The target is a bacterial thymidylate synthase, possibly just one domain of it. Its binding site combines strands, whose exposed backbone offers hydrogen bonds, with helices bearing charged and hydrophobic side chains.

Target sequence: MRATADPQVMIRNVGQESVILDLKTERYLGLNEVGTRMWTAIVGAPSIQSAYDALVAEYEVDPKRLREDMEDLLRRLVEERLIALDPVSERVGNQSA

The binder is an antibody Fv, starting as: VH: EVQLVESGGGLVQPGRSLRLSCAASGFTLSRHTMHWVRQAPGKGLEWVSGIRGGSGSTDYADSVKGRFTISRDNAKNSLYLQMNSLRAEDTALYYCAKDDSLYVVSPTRLDYWGQGTLVTVSS VL: DIQMTQSPSSLSASVGDRVTITCRASQSISSYLNWFQHKPGKAPKLLIYGASTLQSGVPSRFSGSGSGTDFTLTISSLQPEDFATYYCQQSNSYTPLTFGQGTKLEIK

Co-folded model of the target and the binder:
Amino acid sequence: MRATADPQVMIRNVGQESVILDLKTERYLGLNEVGTRMWTAIVGAPSIQSAYDALVAEYEVDPKRLREDMEDLLRRLVEERLIALDPVSERVGNQSA
Amino acid sequence: EVQLVESGGGLVQPGRSLRLSCAASGFTLSRHTMHWVRQAPGKGLEWVSGIRGGSGSTDYADSVKGRFTISRDNAKNSLYLQMNSLRAEDTALYYCAKDDSLYVVSPTRLDYWGQGTLVTVSS
Amino acid sequence: DIQMTQSPSSLSASVGDRVTITCRASQSISSYLNWFQHKPGKAPKLLIYGASTLQSGVPSRFSGSGSGTDFTLTISSLQPEDFATYYCQQSNSYTPLTFGQGTKLEIK
């Protein structure tokens, strides 16, 4: 799975925090420092798995907790329509149950 | 179950200081954005201050900025509001409130509140 | 700051009535509007978030609608336990949290 933000979705930083905004829908999510880093990893990585791997290496926290937190943030981002989840450009079902 | 219990309110003279406490149970306080909200007699709810989960970054309403300080003690799972240079208009019932979301500071979802602690500022 | 204006300031209604409370924001807040119920001597209770999403455990007679600047809380069939003051609250990331002045609902 890969996460993509629409071209009309933008980020505005306030110090180490951010606001993710969709200009057409006025949907948004304000993120603290950790949430901002998670967003950057999620939208900048070739897959959700690679974003997770980078975050685990960076934060030295319980990997299960980090995965749960990241998945919760992903759910919120999809719920707010700020991000879309797509299969990686490869065979369908490679990473799905 | 989630519980929030405020304490530290009382009668205090203008210009003096008071520290409010909010003891949390049923969740890890430092992982959630936490807020203080107050209600003056006969008035509605007014947001006072917030502290972000994780980083601990803080925000204040203009009416209290420079006089009030929000803080937390992760070992005691507790939230604090240090109130300096108190004024009569700070008289209110003070609530602590928990935001539902991890890492998200807005939009807010204040899902649990305490019962409040009364602060009276008068001569 | 975003000003939140509720209407009416108070109203009286009978058990079984449909009740509508409105809230207007001074600028667009998209759908980021919460509703709270507050009874004397109790903690405020979150009813609705995101303008229309019911909080867990809130009876289905409560509903919310609106986006932009105009929002509505509806109680479809008023119950005796619904006597309370109701507050709207904007949750936009760019401003301090602000609440409406409250609407006191009295049961006849």
């Amino acid at each position: 799975m890969r996460a993509t933000a629409d071209p009309q979705v933008m980020i505005r930083n306030v110090g180490q925090e951010s606001v993710i905004l969709d200009l057409k829908t006025e949907r948004y999510l304000g993120l603290n420092e950790v949430g901002t880093r998670m967003w950057t990893a999620i939208v900048g990585a070739p897959s959700i798995q690679s974003a997770y791997d980078a975050l685990v290496a960076e934060y030295e926290v319980d990997p299960k907790r980090l995965r749960e937190d990241m998945e919760d943030l992903l759910r919120r981002l999809v719920e707010e329509r700020l991000i879309a989840l797509d299969p990686v450009s490869e065979r369908v079902g490679n990473q799905s149950a | 179950e989630v519980q929030l219990v405020e304490s530290g309110g009382g009668l205090v003279q203008p210009g003096r200081s008071l520290r409010l406490s909010c003891a949390a149970s049923g969740f890890t306080l430092s992982r959630h954005t936490m807020h203080w909200v107050r209600q003056a007699p006969g008035k509605g709810l007014e947001w006072v201050s917030g502290i972000r989960g994780g980083s601990g970054s803080t925000d204040y309403a203009d009416s209290v900025k420079g006089r009030f300080t929000i803080s937390r003690d992760n070992a005691k799972n507790s939230l604090y509001l240090q109130m300096n240079s108190l004024r009569a208009e700070d008289t209110a019932l003070y609530y602590c409130a928990k935001d539902d979301s991890l890492y998200v500071v807005s939009p807010t979802r204040l899902d649990y509140w305490g019962q409040g602690t009364l602060v009276t500022v008068s001569s | 700051d975003i000003q939140m204006t509720q209407s009416p300031s108070s109203l009286s209604a009978s058990v079984g009535d449909r009740v509508t409370i409105t809230c207007r924001a001074s600028q667009s807040i998209s759908s980021y509007l919460n509703w709270f119920q507050h009874k004397p001597g109790k903690a405020p209770k979150l009813l609705i978030y995101g303008a229309s999403t019911l909080q867990s455990g809130v009876p289905s007679r409560f509903s919310g609608s609106g986006s932009g600047t105009d929002f509505t809380l509806t109680i479809s069939s008023l119950q005796p336990e619904d006597f309370a003051t109701y507050y709207c609250q904007q949750s936009n990331s760019y401003t301090p949290l602000t609440f409406g002045q409250g609407t006191k609902l009295e049961i006849k």

Binder residues are marked HC (heavy chain) or LC (light chain); unmarked residues belong to the target. Numbering is sequential along each chain, not by an antibody scheme. All structures and binding outcomes here come from computation, and none has been measured. Each variant is built on the incumbent, the best design so far, and its mutations are kept only if it takes over.

What does HC p.Gly54Val do in CDR-H2, where the glycine has no steady target contact?

Result: The variant ranks far lower. The valine packs against Asn32 and Val34, but Asn32 trades its hydrogen bond from HC Gly53 to HC Leu102, and HC Ser101 releases Arg76. The added bulk may sit awkwardly among these particular neighbours.

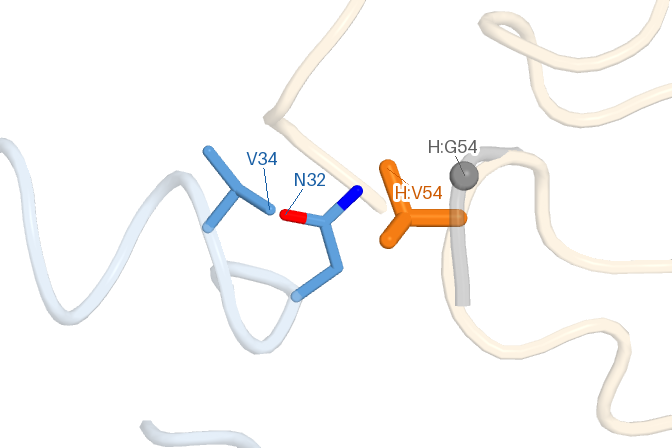
HC p.Gly54Val beside Asn32 and Val34, with the old residue gray, the new orange and target residues blue. In every panel, a dashed line is a polar contact in that particular model; the text follows the consensus of the predictions, so the two can differ.

What about LC p.Ser93Thr in CDR-L3, where the serine only grazes Tyr28?

Result: It ranks higher and becomes the incumbent. Threonine also just brushes Tyr28. The HC Leu102 backbone gains a hydrogen bond to Asn32 while other contacts lapse, leaving no clear explanation.

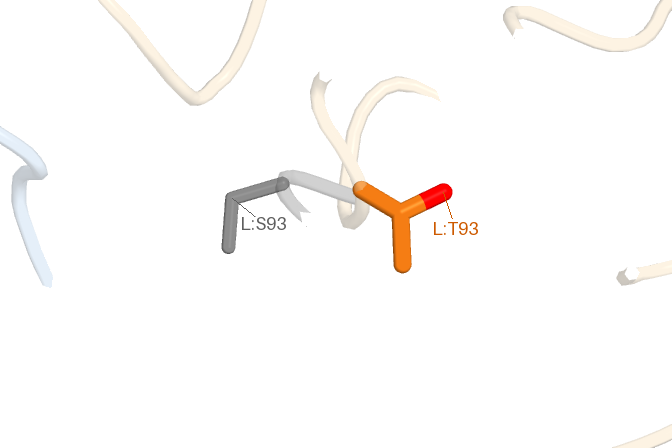
LC p.Ser93Thr, with the old binder superimposed on the new pose.

In CDR-H3, HC Ser106 packs against and hydrogen-bonds to Tyr28, and pairs backbones with Gly30. How does HC p.Ser106Asn fare?

Result: It is predicted to bind much more weakly. Asparagine bonds to the Tyr28 and Gly30 backbones, but the backbone pairing disappears and HC Pro107 leaves Tyr28 and Leu29. In this background, the loop seems to shift off the strand.

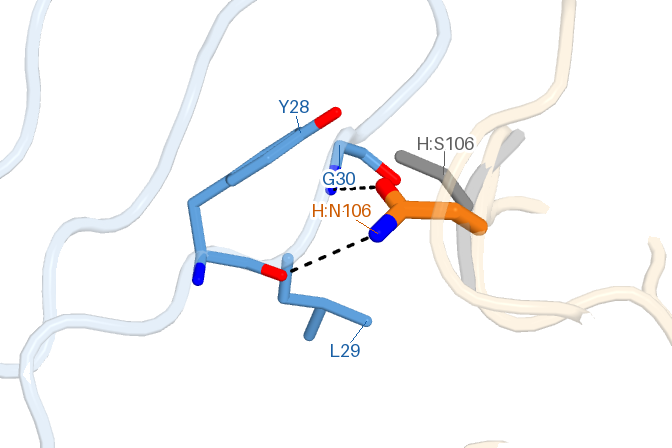
HC p.Ser106Asn with Tyr28, Leu29 and Gly30.

What if HC p.Gly54Val and HC p.Ser106Asn come together, replacing the free glycine and the serine that holds Tyr28 and Gly30?

Result: The pair ranks far lower, with no reliable pose to interpret. Neither mutation rescues the other.

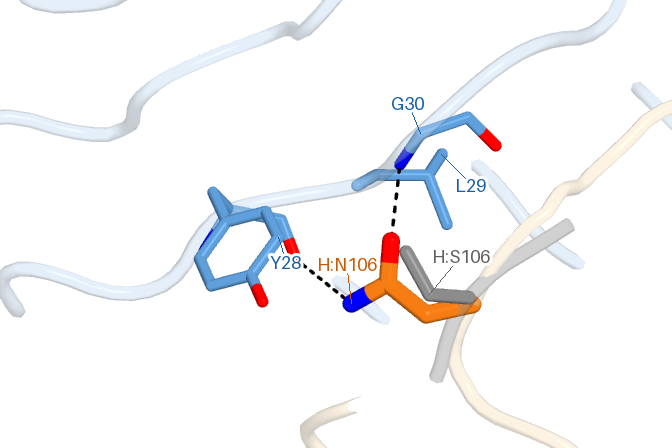
HC p.Ser106Asn in the double variant, near Tyr28, Leu29 and Gly30.

Suppose HC p.Gly54Val accompanies HC p.Leu102Pro, whose CDR-H3 leucine rests on Asp69 and bonds to Asn32 through its backbone. What follows?

Result: This better predicted binder becomes the incumbent. Valine meets Val34, and proline keeps the Asn32 bond while leaving Asp69. A compact, rigid proline may help accommodate the valine, but it is never tried alone, so the credit belongs to the pair.

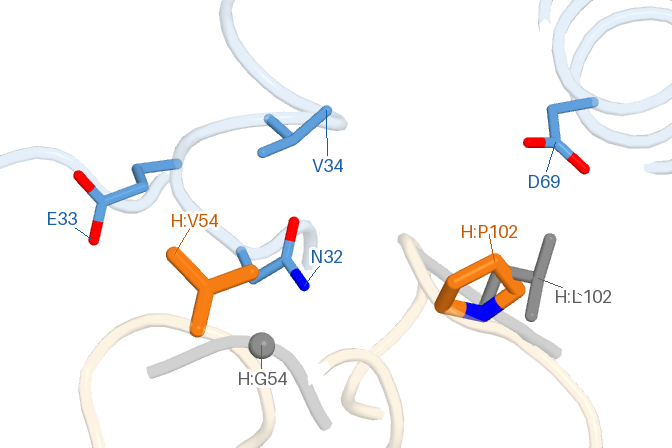
HC p.Leu102Pro and HC p.Gly54Val among Asn32, Glu33, Val34 and Asp69.

How do HC p.Ser106Pro and LC p.Asn92Pro fare, given that the serine engages Tyr28 and Gly30, and the CDR-L3 asparagine's backbone bonds to Tyr28?

Result: They rank far lower, and the binder's placement is uncertain. Proline lacks an amide hydrogen and restricts the backbone, which could disrupt bonding along the strand.

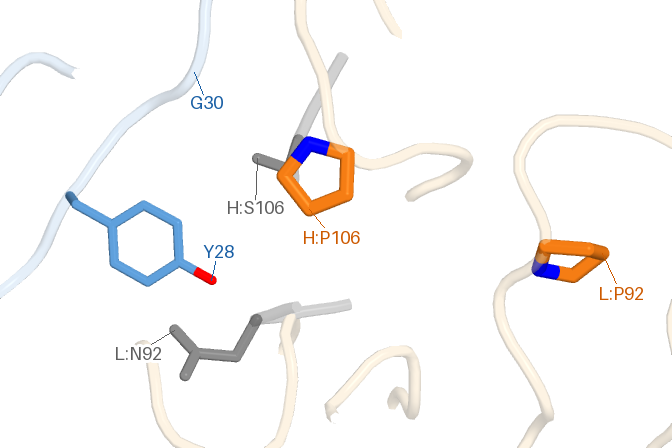
HC p.Ser106Pro and LC p.Asn92Pro beside Tyr28 and Gly30.

HC Gly53 skims Asn32, while HC Val105 packs against it and pairs backbones with Gly30. What comes of HC p.Gly53Phe with HC p.Val105Asp?

Result: The variant is a much poorer predicted binder, without a dependable pose. Crowding by the ring or burial of the new charge might be responsible.

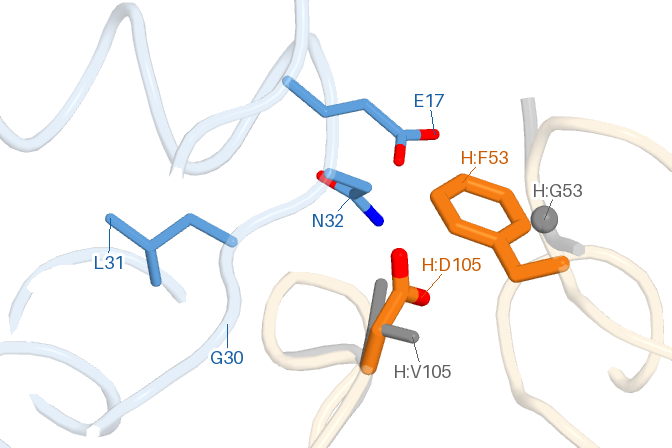
HC p.Val105Asp and HC p.Gly53Phe with Glu17, Gly30, Leu31 and Asn32.

HC Pro102 contributes only its backbone bond to Asn32. What does HC p.Pro102Phe change?

Result: It is predicted to destabilize the complex greatly. The ring reaches Val34 and Asp69, but HC Tyr103 moves its hydrogen bond from Asp69 to Asp72, and HC Ser106 loses its bond to Tyr28. The extra packing apparently displaces the loop.

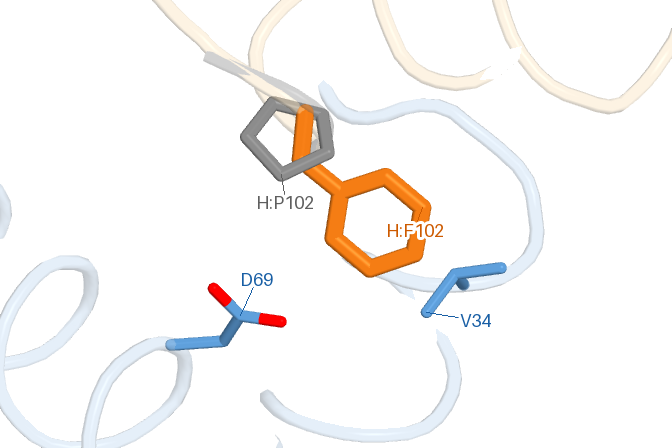
HC p.Pro102Phe next to Val34 and Asp69.

And HC p.Pro102Tyr, at that same Asn32-bonded proline?

Result: It ranks lower, though less severely. This ring also lies against Val34 and Asp69, and HC Tyr103 again loses its Asp69 bond, suggesting that aromatic bulk here disturbs its neighbour.

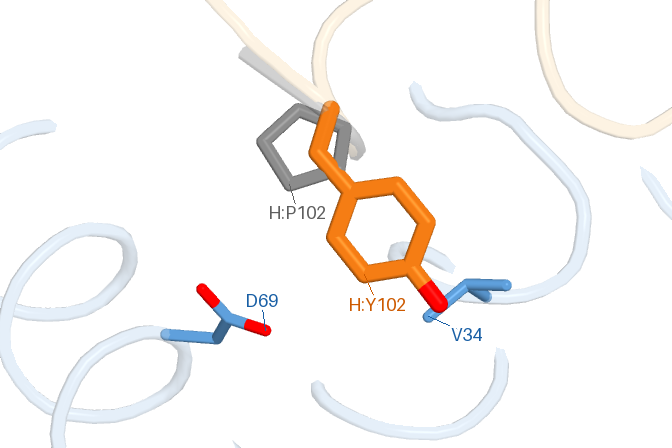
HC p.Pro102Tyr next to Val34 and Asp69.

How does HC p.Ser106Asn behave in the present incumbent, where the serine still holds Tyr28 and Gly30?

Result: It ranks about level, so serine stays. This time asparagine preserves the Gly30 backbone pairing and the Tyr28 contacts. The intervening mutations at HC 54 and 102 seem to let the loop tolerate it.

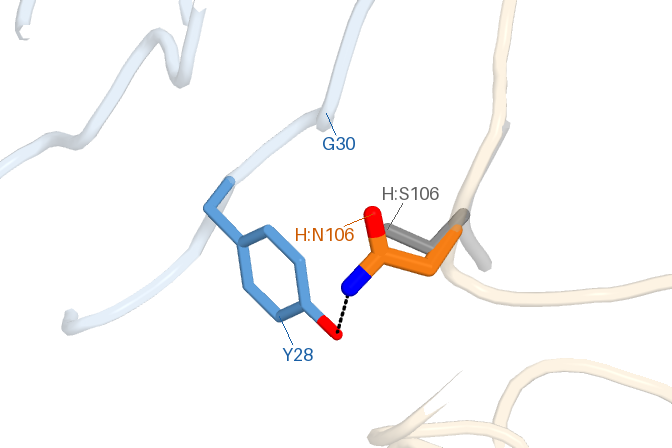
HC p.Ser106Asn with Tyr28 and Gly30.

What about HC p.Ser106Glu at that serine, plus LC p.Tyr32Phe in CDR-L1, whose tyrosine packs against and hydrogen-bonds to Tyr28 and Glu80?

Result: The variant is predicted to bind far more weakly. Glutamate keeps only the Gly30 pairing, and phenylalanine, lacking the hydroxyl, loses Glu80 and scarcely reaches Tyr28. Both mutations plausibly loosen the hold around Tyr28.

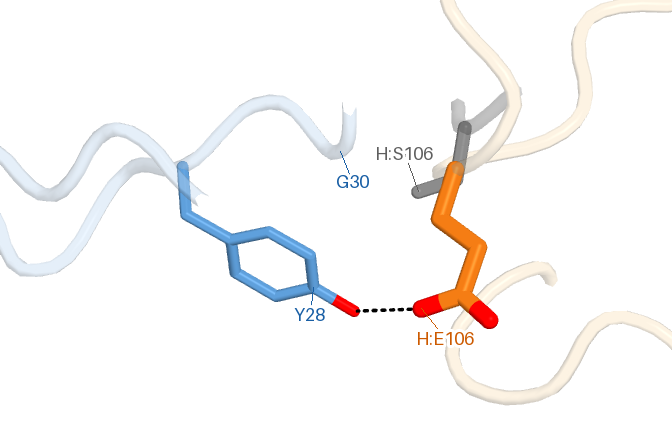
HC p.Ser106Glu beside Tyr28 and Gly30.

HC Val54 touches Val34, and HC Asp100 in CDR-H3 forms a salt bridge with Arg76. What do HC p.Val54Ile and HC p.Asp100Glu bring?

Result: The ranking is essentially unchanged, and the incumbent stays. Each longer side chain keeps the same chemistry and partner.

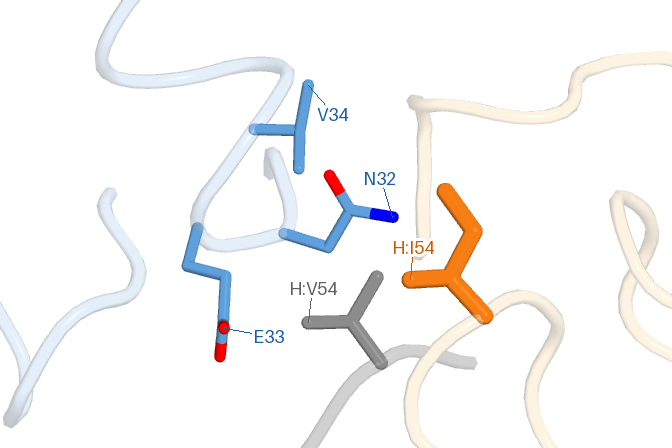
HC p.Val54Ile near Asn32, Glu33 and Val34.

HC Tyr103 pairs backbones with Asn32, lies against Val34, Gly35 and Met38, and bonds to Asp69. What if HC p.Tyr103Trp joins LC p.Tyr32Arg, which replaces the partner of Tyr28 and Glu80?

Result: Together they rank far lower. Tryptophan retains much of the packing and reaches Leu73; arginine bonds to the Glu26 backbone but abandons Glu80. HC Pro107 also leaves Tyr28. The light-chain losses may matter, though neither mutation is isolated.

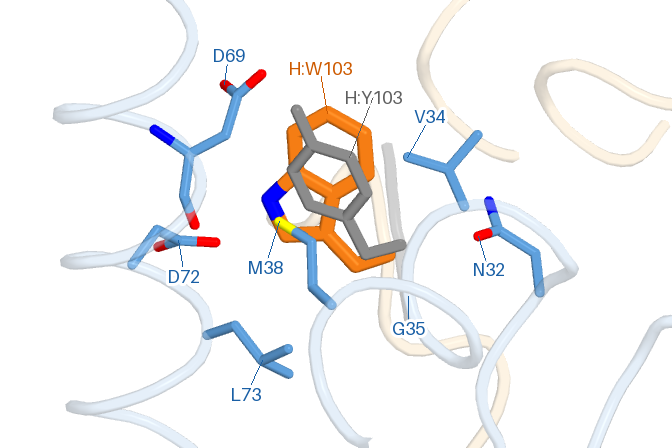
HC p.Tyr103Trp amid Asn32, Val34, Met38, Asp69 and Leu73.

In CDR-H3, HC Val104 rests on Leu29 and Arg76, while LC Thr93 brushes Tyr28. How do HC p.Val104Ile and LC p.Thr93Ile fare?

Result: They are predicted to stabilize the complex, and both enter the incumbent. HC Ile104 additionally reaches Leu73, LC Ile93 has no lasting contact, and LC Tyr32 gains Arg27. Better filling of a hydrophobic patch is a plausible reason, although either mutation could contribute.

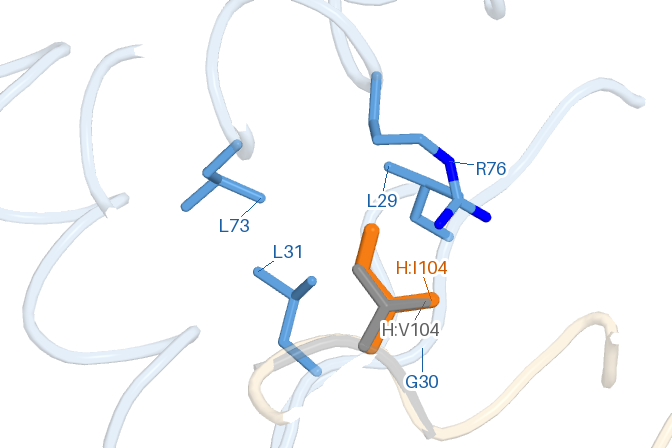
HC p.Val104Ile among Leu29, Gly30, Leu31, Leu73 and Arg76.

What happens with HC p.Gly53Leu and HC p.Pro102Leu, where the glycine grazes Asn32 and the proline's backbone bonds to it?

Result: This is a far poorer predicted binder. The contacts are unchanged and do not explain why. It does recreate the combination of HC Val54 and HC Leu102 that fared badly earlier.

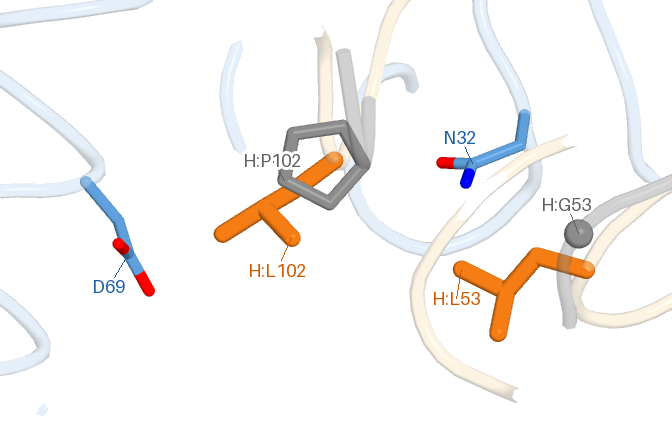
HC p.Pro102Leu and HC p.Gly53Leu with Asn32 and Asp69.

LC Asn92 now makes only glancing contact with Tyr28. What does LC p.Asn92Glu do?

Result: It ranks lower. Glutamate packs against Tyr28, but LC Tyr32 loses Arg27. An acid with no salt-bridge partner may cost more than its packing returns.

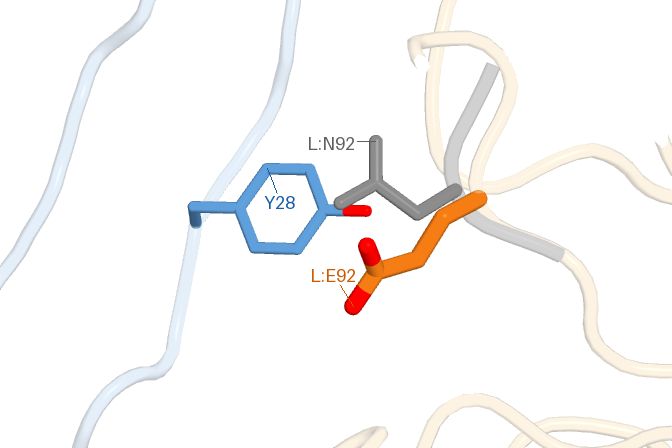
LC p.Asn92Glu beside Tyr28.

HC Arg109 in CDR-H3 bridges to Glu79 but lies against the like-charged Arg76; LC Tyr32 holds Arg27, Tyr28 and Glu80. What follows from HC p.Arg109Glu with LC p.Tyr32Arg?

Result: The variant is predicted to bind much more weakly. Glutamate bridges to Arg76 and arginine bonds to Tyr28, but their links to Glu79, Glu80 and Arg27 vanish, as does CDR-H3 packing on Tyr28. These losses probably outweigh the new charge pair.

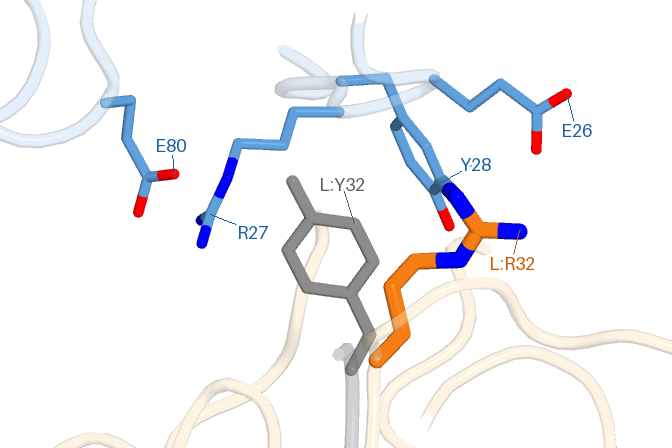
LC p.Tyr32Arg with Glu26, Arg27, Tyr28 and Glu80.

HC Ile104 touches Leu29, Leu73 and Arg76, and LC Ser91 in CDR-L3 skims Tyr28. What of HC p.Ile104Trp with LC p.Ser91Thr?

Result: They rank far lower and yield no trustworthy pose. Tryptophan may be too large for the patch, though the threonine could share the blame.

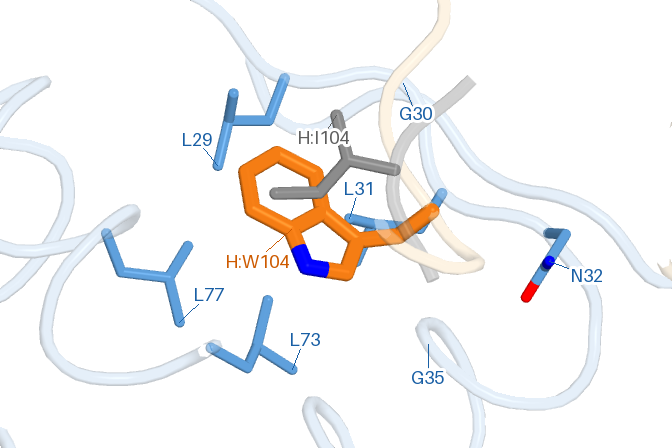
HC p.Ile104Trp superimposed on the earlier pose, near Leu29, Leu31, Leu73 and Leu77.

The best design overall carries HC p.Gly54Val, HC p.Leu102Pro, HC p.Val104Ile and LC p.Ser93Ile. It ranks far higher than the start, with a confidently predicted interface.

Final sequence: VH: EVQLVESGGGLVQPGRSLRLSCAASGFTLSRHTMHWVRQAPGKGLEWVSGIRGVSGSTDYADSVKGRFTISRDNAKNSLYLQMNSLRAEDTALYYCAKDDSPYIVSPTRLDYWGQGTLVTVSS VL: DIQMTQSPSSLSASVGDRVTITCRASQSISSYLNWFQHKPGKAPKLLIYGASTLQSGVPSRFSGSGSGTDFTLTISSLQPEDFATYYCQQSNIYTPLTFGQGTKLEIK

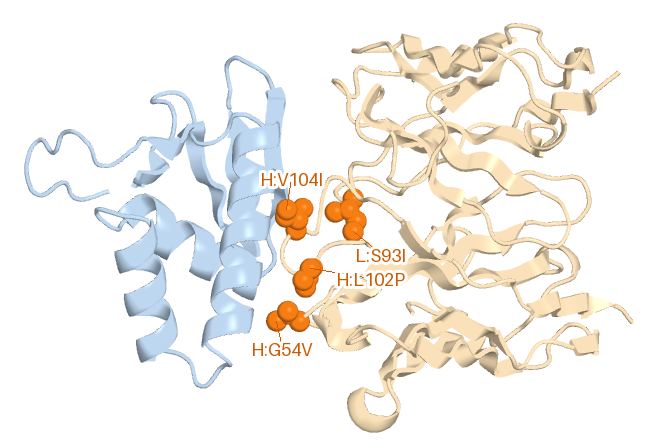
The final complex, target pale blue and binder pale orange, with side chains that differ from the start as orange spheres.

What, then, does this target want? The predictions favor a CDR-H3 whose backbone lies along the target's, with HC 102 and 103 bonding to Asn32 and HC 105 and 106 to Gly30. They favor HC Pro102 together with a branched hydrophobic residue at HC 54. They also favor keeping HC Tyr103 against Met38 and Asp69, medium aliphatic side chains at HC 104 and 105, and a small, neutral polar one at HC 106 beside Tyr28.

Around that core, the preferred design has LC Tyr32 bonding to Tyr28 and Glu80, and LC Tyr94 covering Val19. Salt bridges join HC Arg31 to Asp69, HC Arg52 to Glu17, HC Asp100 to Arg76 and HC Arg109 to Glu79.

The predictions disfavor aromatic rings at HC 102, HC Val54 alongside HC Leu102, and glutamate at LC 92. On the evidence of paired mutations only, they also argue against replacing LC Tyr32, bulk at HC 53, tryptophan at HC 104, acids at HC 105 or 106, and proline at HC 106.